# Side-chain substitutions in a minibinder against a transposase domain

The target was the transposase IS116/IS110/IS902 C-terminal domain-containing protein.

Target sequence: MLLEYQKHLSKFEEEINALAKEIEEYKMIQSIPGIGEKIAATIISEIGEIDRFNHPKKLVAFAGIDPSIFESGKFKGSVNRITKRGSGRLRHALYMAVRCAIRDCRKKKTTDEIIPRNKRLREFYDKKREEGKPFKVAVIACANKLLQWIYALLQNNSTFQDLT

Starting binder sequence: MSEREKKQAKGMVIHDLSDLVDDYKKTGDIEEFFKKLEEKKEEYKKEGEEEALKTIERFEKKVQ

All structures and outcomes described here were computed predictions, not measurements.

1. The substitutions H15V, Y24V and K25L together gave a design that ranked higher than the start, and all three were carried forward. On the binder's first helix, position 15 exchanged a hydrogen bond to target E46 for packing against target A41 and T42. V24 touched less of the target than the tyrosine had but made a backbone hydrogen bond to target Y5, while L25 stayed against target L9 without the lysine's salt bridge to target E13. No single substitution could be credited.

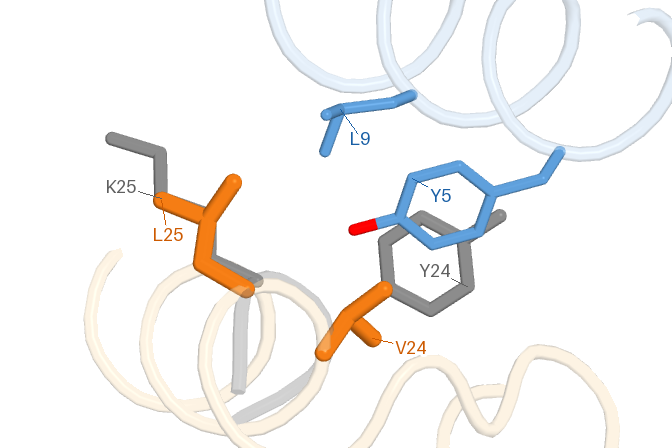
Y24V and K25L near target Y5 and L9, with the old binder overlaid on the new pose, old side chains in gray, new ones in orange and target residues in blue. Here and below, any dashes link polar atoms that lie close in one sampled model; the text follows the consensus of the predictions, so the two can differ.

2. The reversion L25K left the ranking about the same. Lysine still lay against target L9 and recovered its salt bridge to target E13, which apparently offered no net advantage. Leucine was retained.

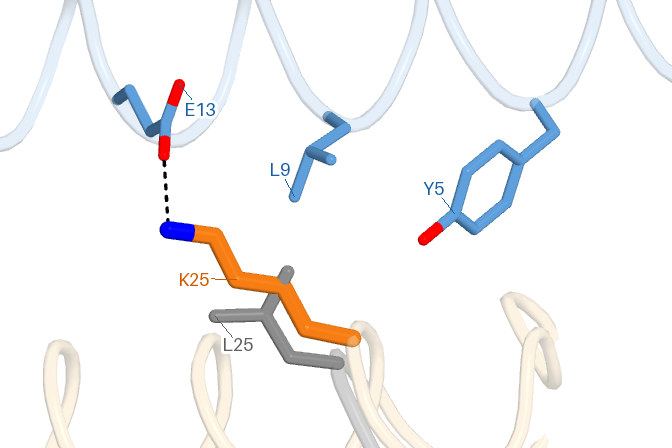
L25K with target Y5, L9 and E13.

3. With V15Q, the binder was predicted to bind more weakly than the best design so far. Glutamine left target A41 and T42 to hydrogen-bond with target S45, while binder Q8 lost its hydrogen bonds to the backbone of target S45 and E46. The new amide may have competed with Q8 for this site.

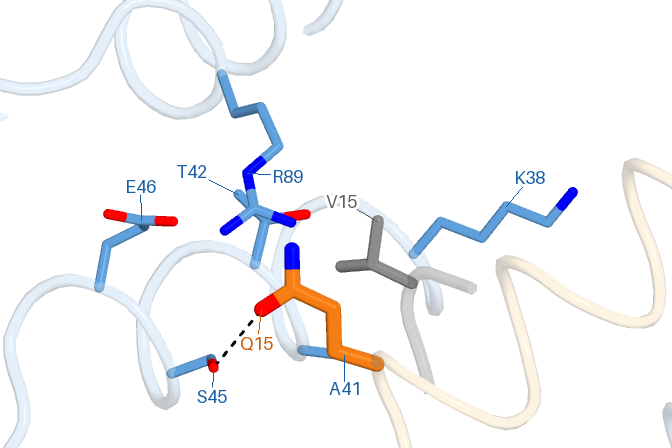
V15Q with target A41, T42, S45 and E46.

4. S18F, also on the first helix, ranked better and was carried forward. Serine had rested against target K38 alone, whereas phenylalanine also reached target I16 and E37, and binder V24 gained contact with target L9. The ring probably helped by covering both a hydrophobic side chain and the aliphatic stems of charged ones.

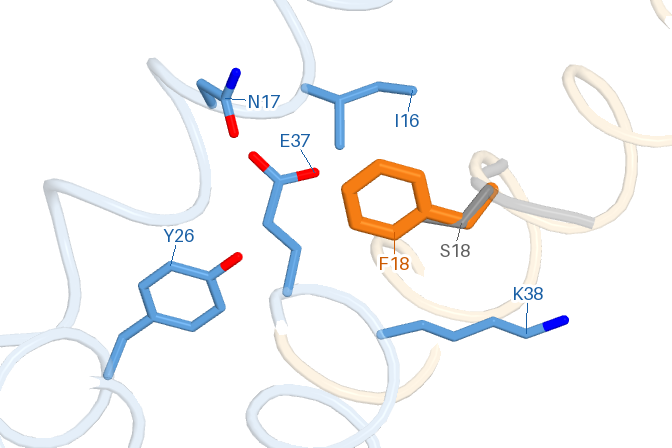
S18F with target I16, E37 and K38.

5. At the neighboring position, L17Y ranked far lower. Tyrosine kept the contact with target I16 and added target F12, but binder F18, V21 and V24 lost their respective contacts with target I16, F12 and L9. Despite some new contacts elsewhere, the larger side chain seemed to disturb the packing around it.

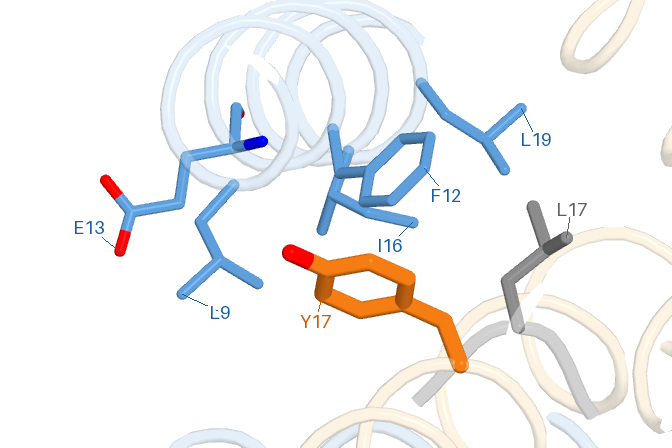
L17Y with target L9, F12 and I16.

6. Restoring tyrosine through V24Y made no appreciable difference to the ranking. The ring added target H8 and F12 to the valine's contacts with target Y5 and L9, but binder I30 parted from target Y5 and binder F34 from target F12, perhaps offsetting the gain. Valine stayed. The neutral reversions at positions 24 and 25 pointed indirectly to H15V as the source of the first improvement.

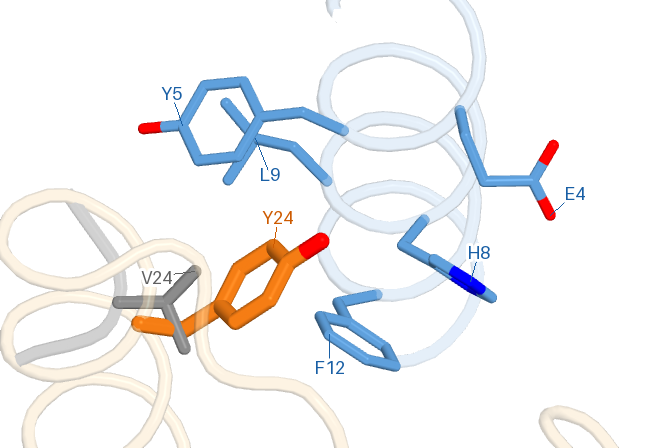
V24Y with target Y5, H8, L9 and F12.

7. The K10Y design was predicted to bind far more weakly. Tyrosine remained against target E22 and I23 and reached target L19, with a hydrogen bond to E22 replacing the salt bridge. A rigid ring may have been awkward at this point on the first helix, although the contacts did not explain so large a decline.

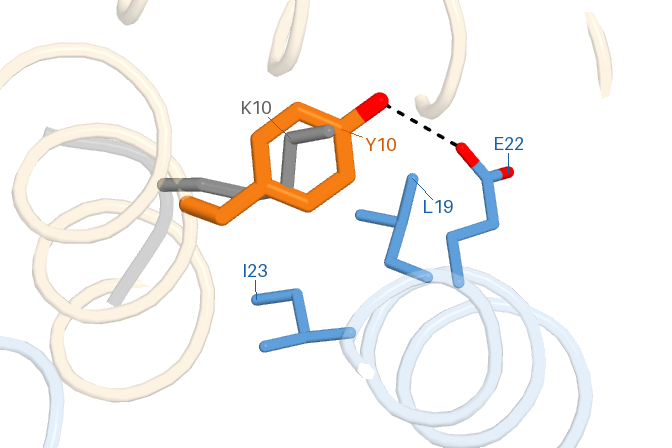
K10Y with target L19, E22 and I23.

8. A design combining G11L, I14E and R58E ranked far worse. Leucine put bulk where glycine had only grazed target I23, A41, I44 and S45, and the binder shifted on the target. Position 14 left the nonpolar patch of target L19, A20 and A41 and brought a negative charge close to target E15. On the third helix, position 58 lost its salt bridge to target E22. Any of these changes could have contributed.

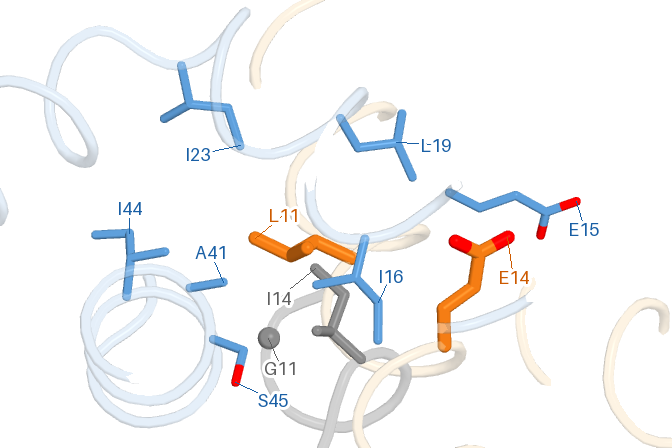
I14E and G11L with target E15, I16, L19, A41 and S45.

9. K7R, V15F and L17I, made together, ranked far lower than the best design so far. Arginine preserved the salt bridges to target E25 and E49 but no longer lay against target G48, and isoleucine still met target I16. Phenylalanine left target A41 and T42 and only brushed target R89, while binder Q8 lost its hydrogen bond to the backbone of target E46. The separate effects were unresolved.

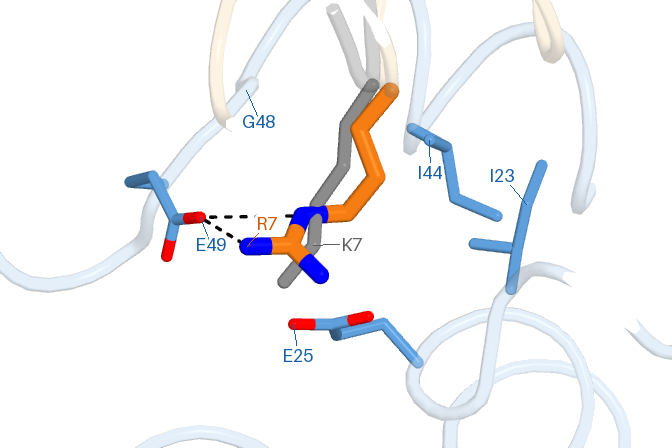
K7R with target I23, E25, G48 and E49.

10. On the second helix, F33I ranked about level and was not kept. Isoleucine met target F12 as phenylalanine had, and binder L37 gained contact with F12 as binder I30 lost it. This hydrophobic cluster appeared able to repack around a smaller residue.

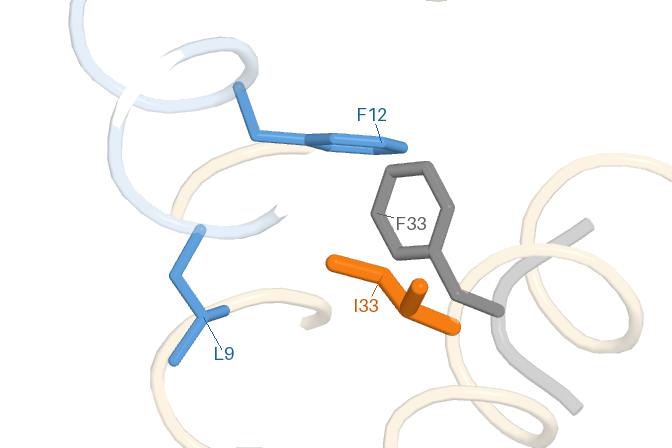
F33I with target L9 and F12.

11. K10R left predicted binding essentially unchanged, and lysine was retained. Arginine lost the salt bridge to target E22 and only skimmed target I23. The bridge therefore seemed dispensable, making its loss an unlikely explanation for the K10Y result.

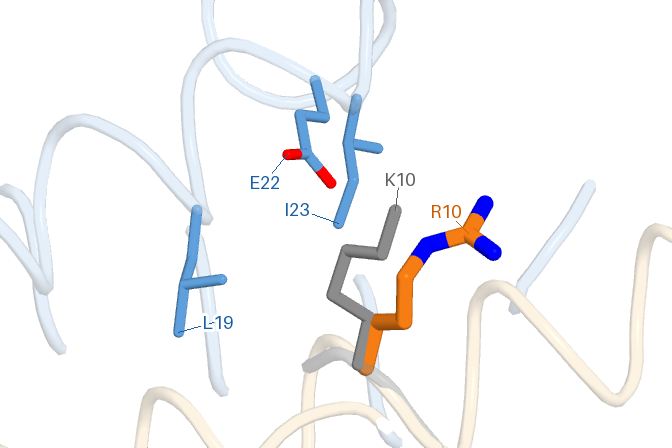
K10R with target L19, E22 and I23.

12. The F34L design, altered on the second helix, ranked about the same and was not adopted. Leucine made no persistent contact with the target, whereas phenylalanine had touched target F12, and binder V21 also lost touch with F12. Other binder residues around that ring may have covered it sufficiently.

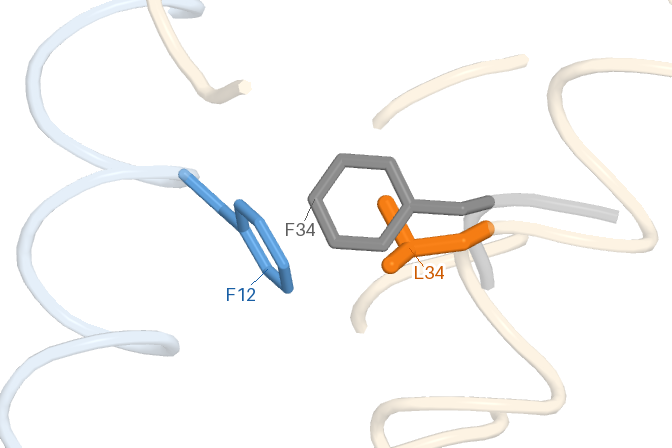
F34L with target F12.

13. With K7F, the design was predicted to bind far more weakly. The ring lay against target I23, E25, I44 and G48 but could not reproduce the lysine's salt bridges to target E25 and E49. Binder Q8 also lost its hydrogen bond to the backbone of target E46. Nonpolar packing was apparently a poor replacement for a positive charge at this acidic site.

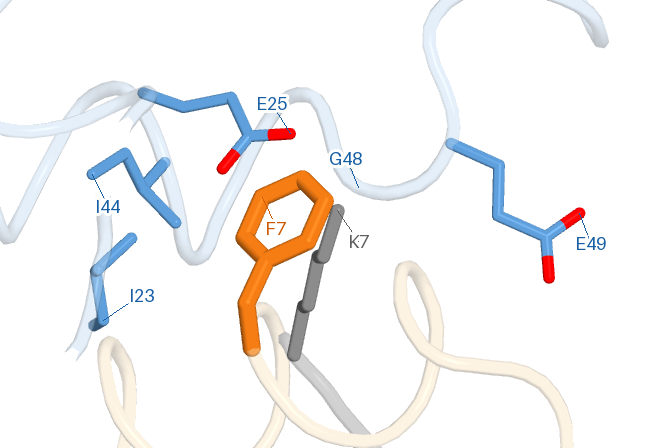
K7F with target I23, E25, I44, G48 and E49.

14. K10S ranked on a par with the best design so far and was not carried forward. Serine kept contact with target I23 but none with target E22. Since both serine and arginine were tolerated, the tyrosine penalty more plausibly arose from its ring than from the missing charge.

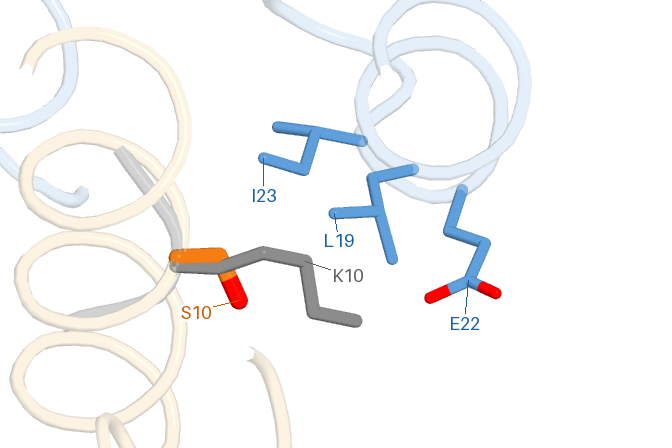
K10S with target L19, E22 and I23.

15. The substitution L17F ranked lower. Phenylalanine met target I16 as leucine had, but binder F59 lost its own contact with I16. As with tyrosine, an aromatic residue here seemed to crowd other binder side chains off the hydrophobic surface.

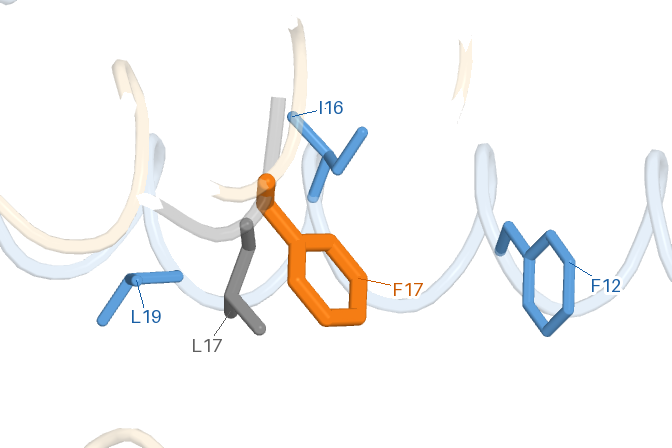
L17F with target F12, I16 and L19.

16. In the loop after the first helix, G28A did not noticeably move the ranking. Both residues made only glancing contact with target Y5, so the added methyl group presumably contributed little. Glycine remained.

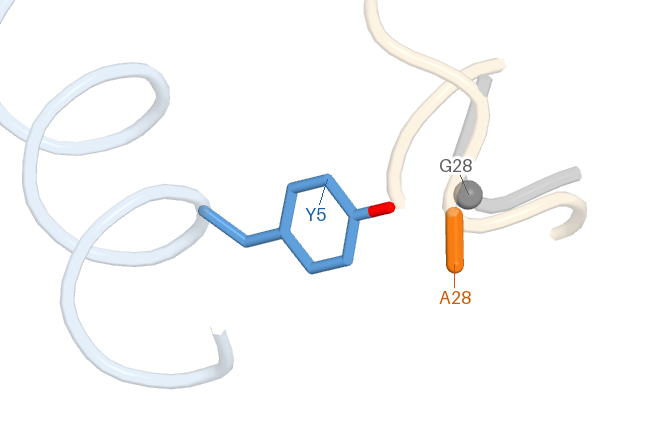
G28A with target Y5.

17. The V15Y design was predicted to bind more tightly and became the best design so far. Tyrosine exchanged target A41 and T42 for target K38 and R81, and binder M12 gained contact with target K84. An aromatic ring with a polar tip can lie favorably along basic side chains, which may explain the gain. Phenylalanine had not made these contacts, but its accompanying substitutions left the role of the hydroxyl uncertain.

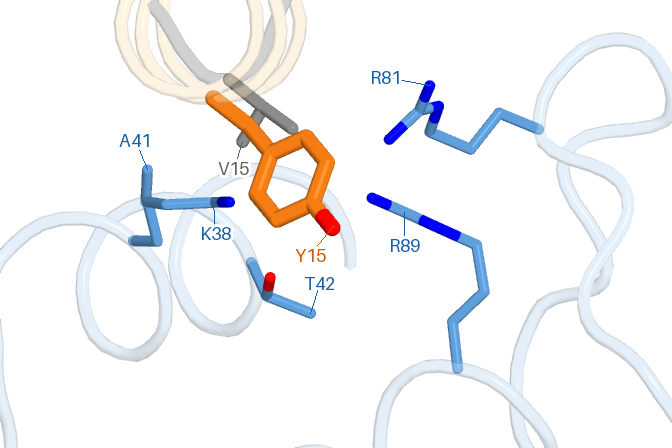
V15Y with target K38, A41, T42 and R81.

18. Together, R4K, G11S and F59W ranked worse. Lysine at position 4 kept contact with target E49 but lost target G48 and R52. Serine formed a hydrogen bond to the backbone of target I44, while binder Q8 lost its bond to the backbone of target S45. On the third helix, tryptophan retained target F12, E15 and I16 but lost target L19. The decline could not be assigned to one substitution.

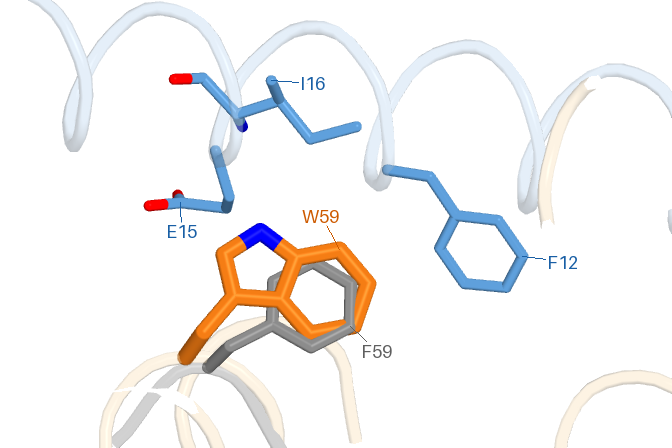
F59W near target F12, E15 and I16, with the old binder overlaid on the new pose.

19. The combination of K7T, Q8I and V24N ranked far lower. Threonine lacked the salt bridges to target E25 and E49, isoleucine lacked the hydrogen bonds to the backbone of target S45 and E46, and asparagine touched target Y5 without the former backbone hydrogen bond. The binder shifted, plausibly because these polar anchors were removed together.

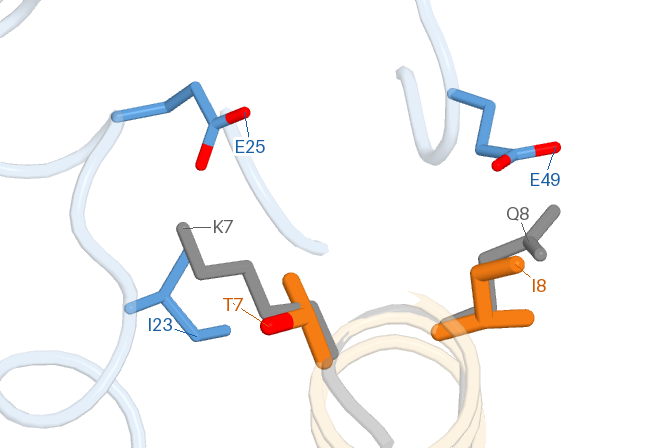
Q8I and K7T near target I23, E25 and E49, with the old binder overlaid on the new pose.

Design 17 was the best overall, differing from the start by H15Y, S18F, Y24V and K25L. It ranked far higher than the starting design, and its interface was predicted with confidence.

Final binder sequence: MSEREKKQAKGMVIYDLFDLVDDVLKTGDIEEFFKKLEEKKEEYKKEGEEEALKTIERFEKKVQ

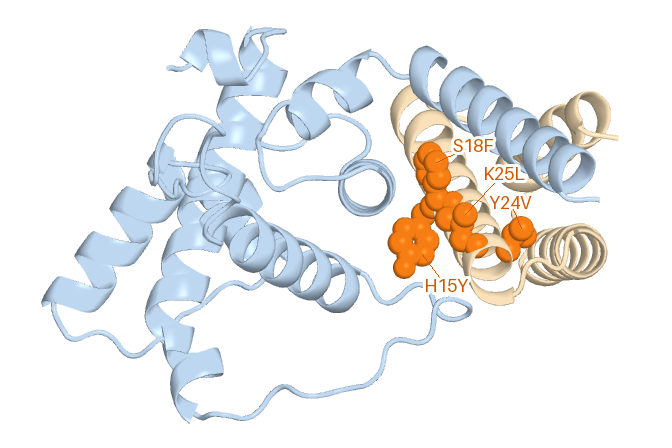
The final complex, with the target in pale blue, the binder in pale orange and the side chains that differ from the start as orange spheres.

The predictions favored a binder whose first helix carried most of the interface. The clearest gains came from phenylalanine at binder position 18, against target I16, E37 and K38, and tyrosine at position 15, against target K38 and R81. Lysine was favored at position 7, paired with target E25 and E49. Binder Q8 was never substituted alone, but its hydrogen bonds to the target backbone were disrupted in several lower-ranked designs, suggesting that this amide was worth preserving. Binder I14, L17, V21 and F59, helped by the second helix, supplied nonpolar cover for target F12, I16 and L19.

The predictions disfavored aromatic residues at binder position 17, phenylalanine at 7, tyrosine at 10 and glutamine at 15. Enlarging binder G11 or putting an acid at position 14 also looked unfavorable, though only in combined substitutions. Binder positions 24, 25, 28, 33 and 34 tolerated the single substitutions tried, and the salt bridges from positions 10 and 25 appeared optional.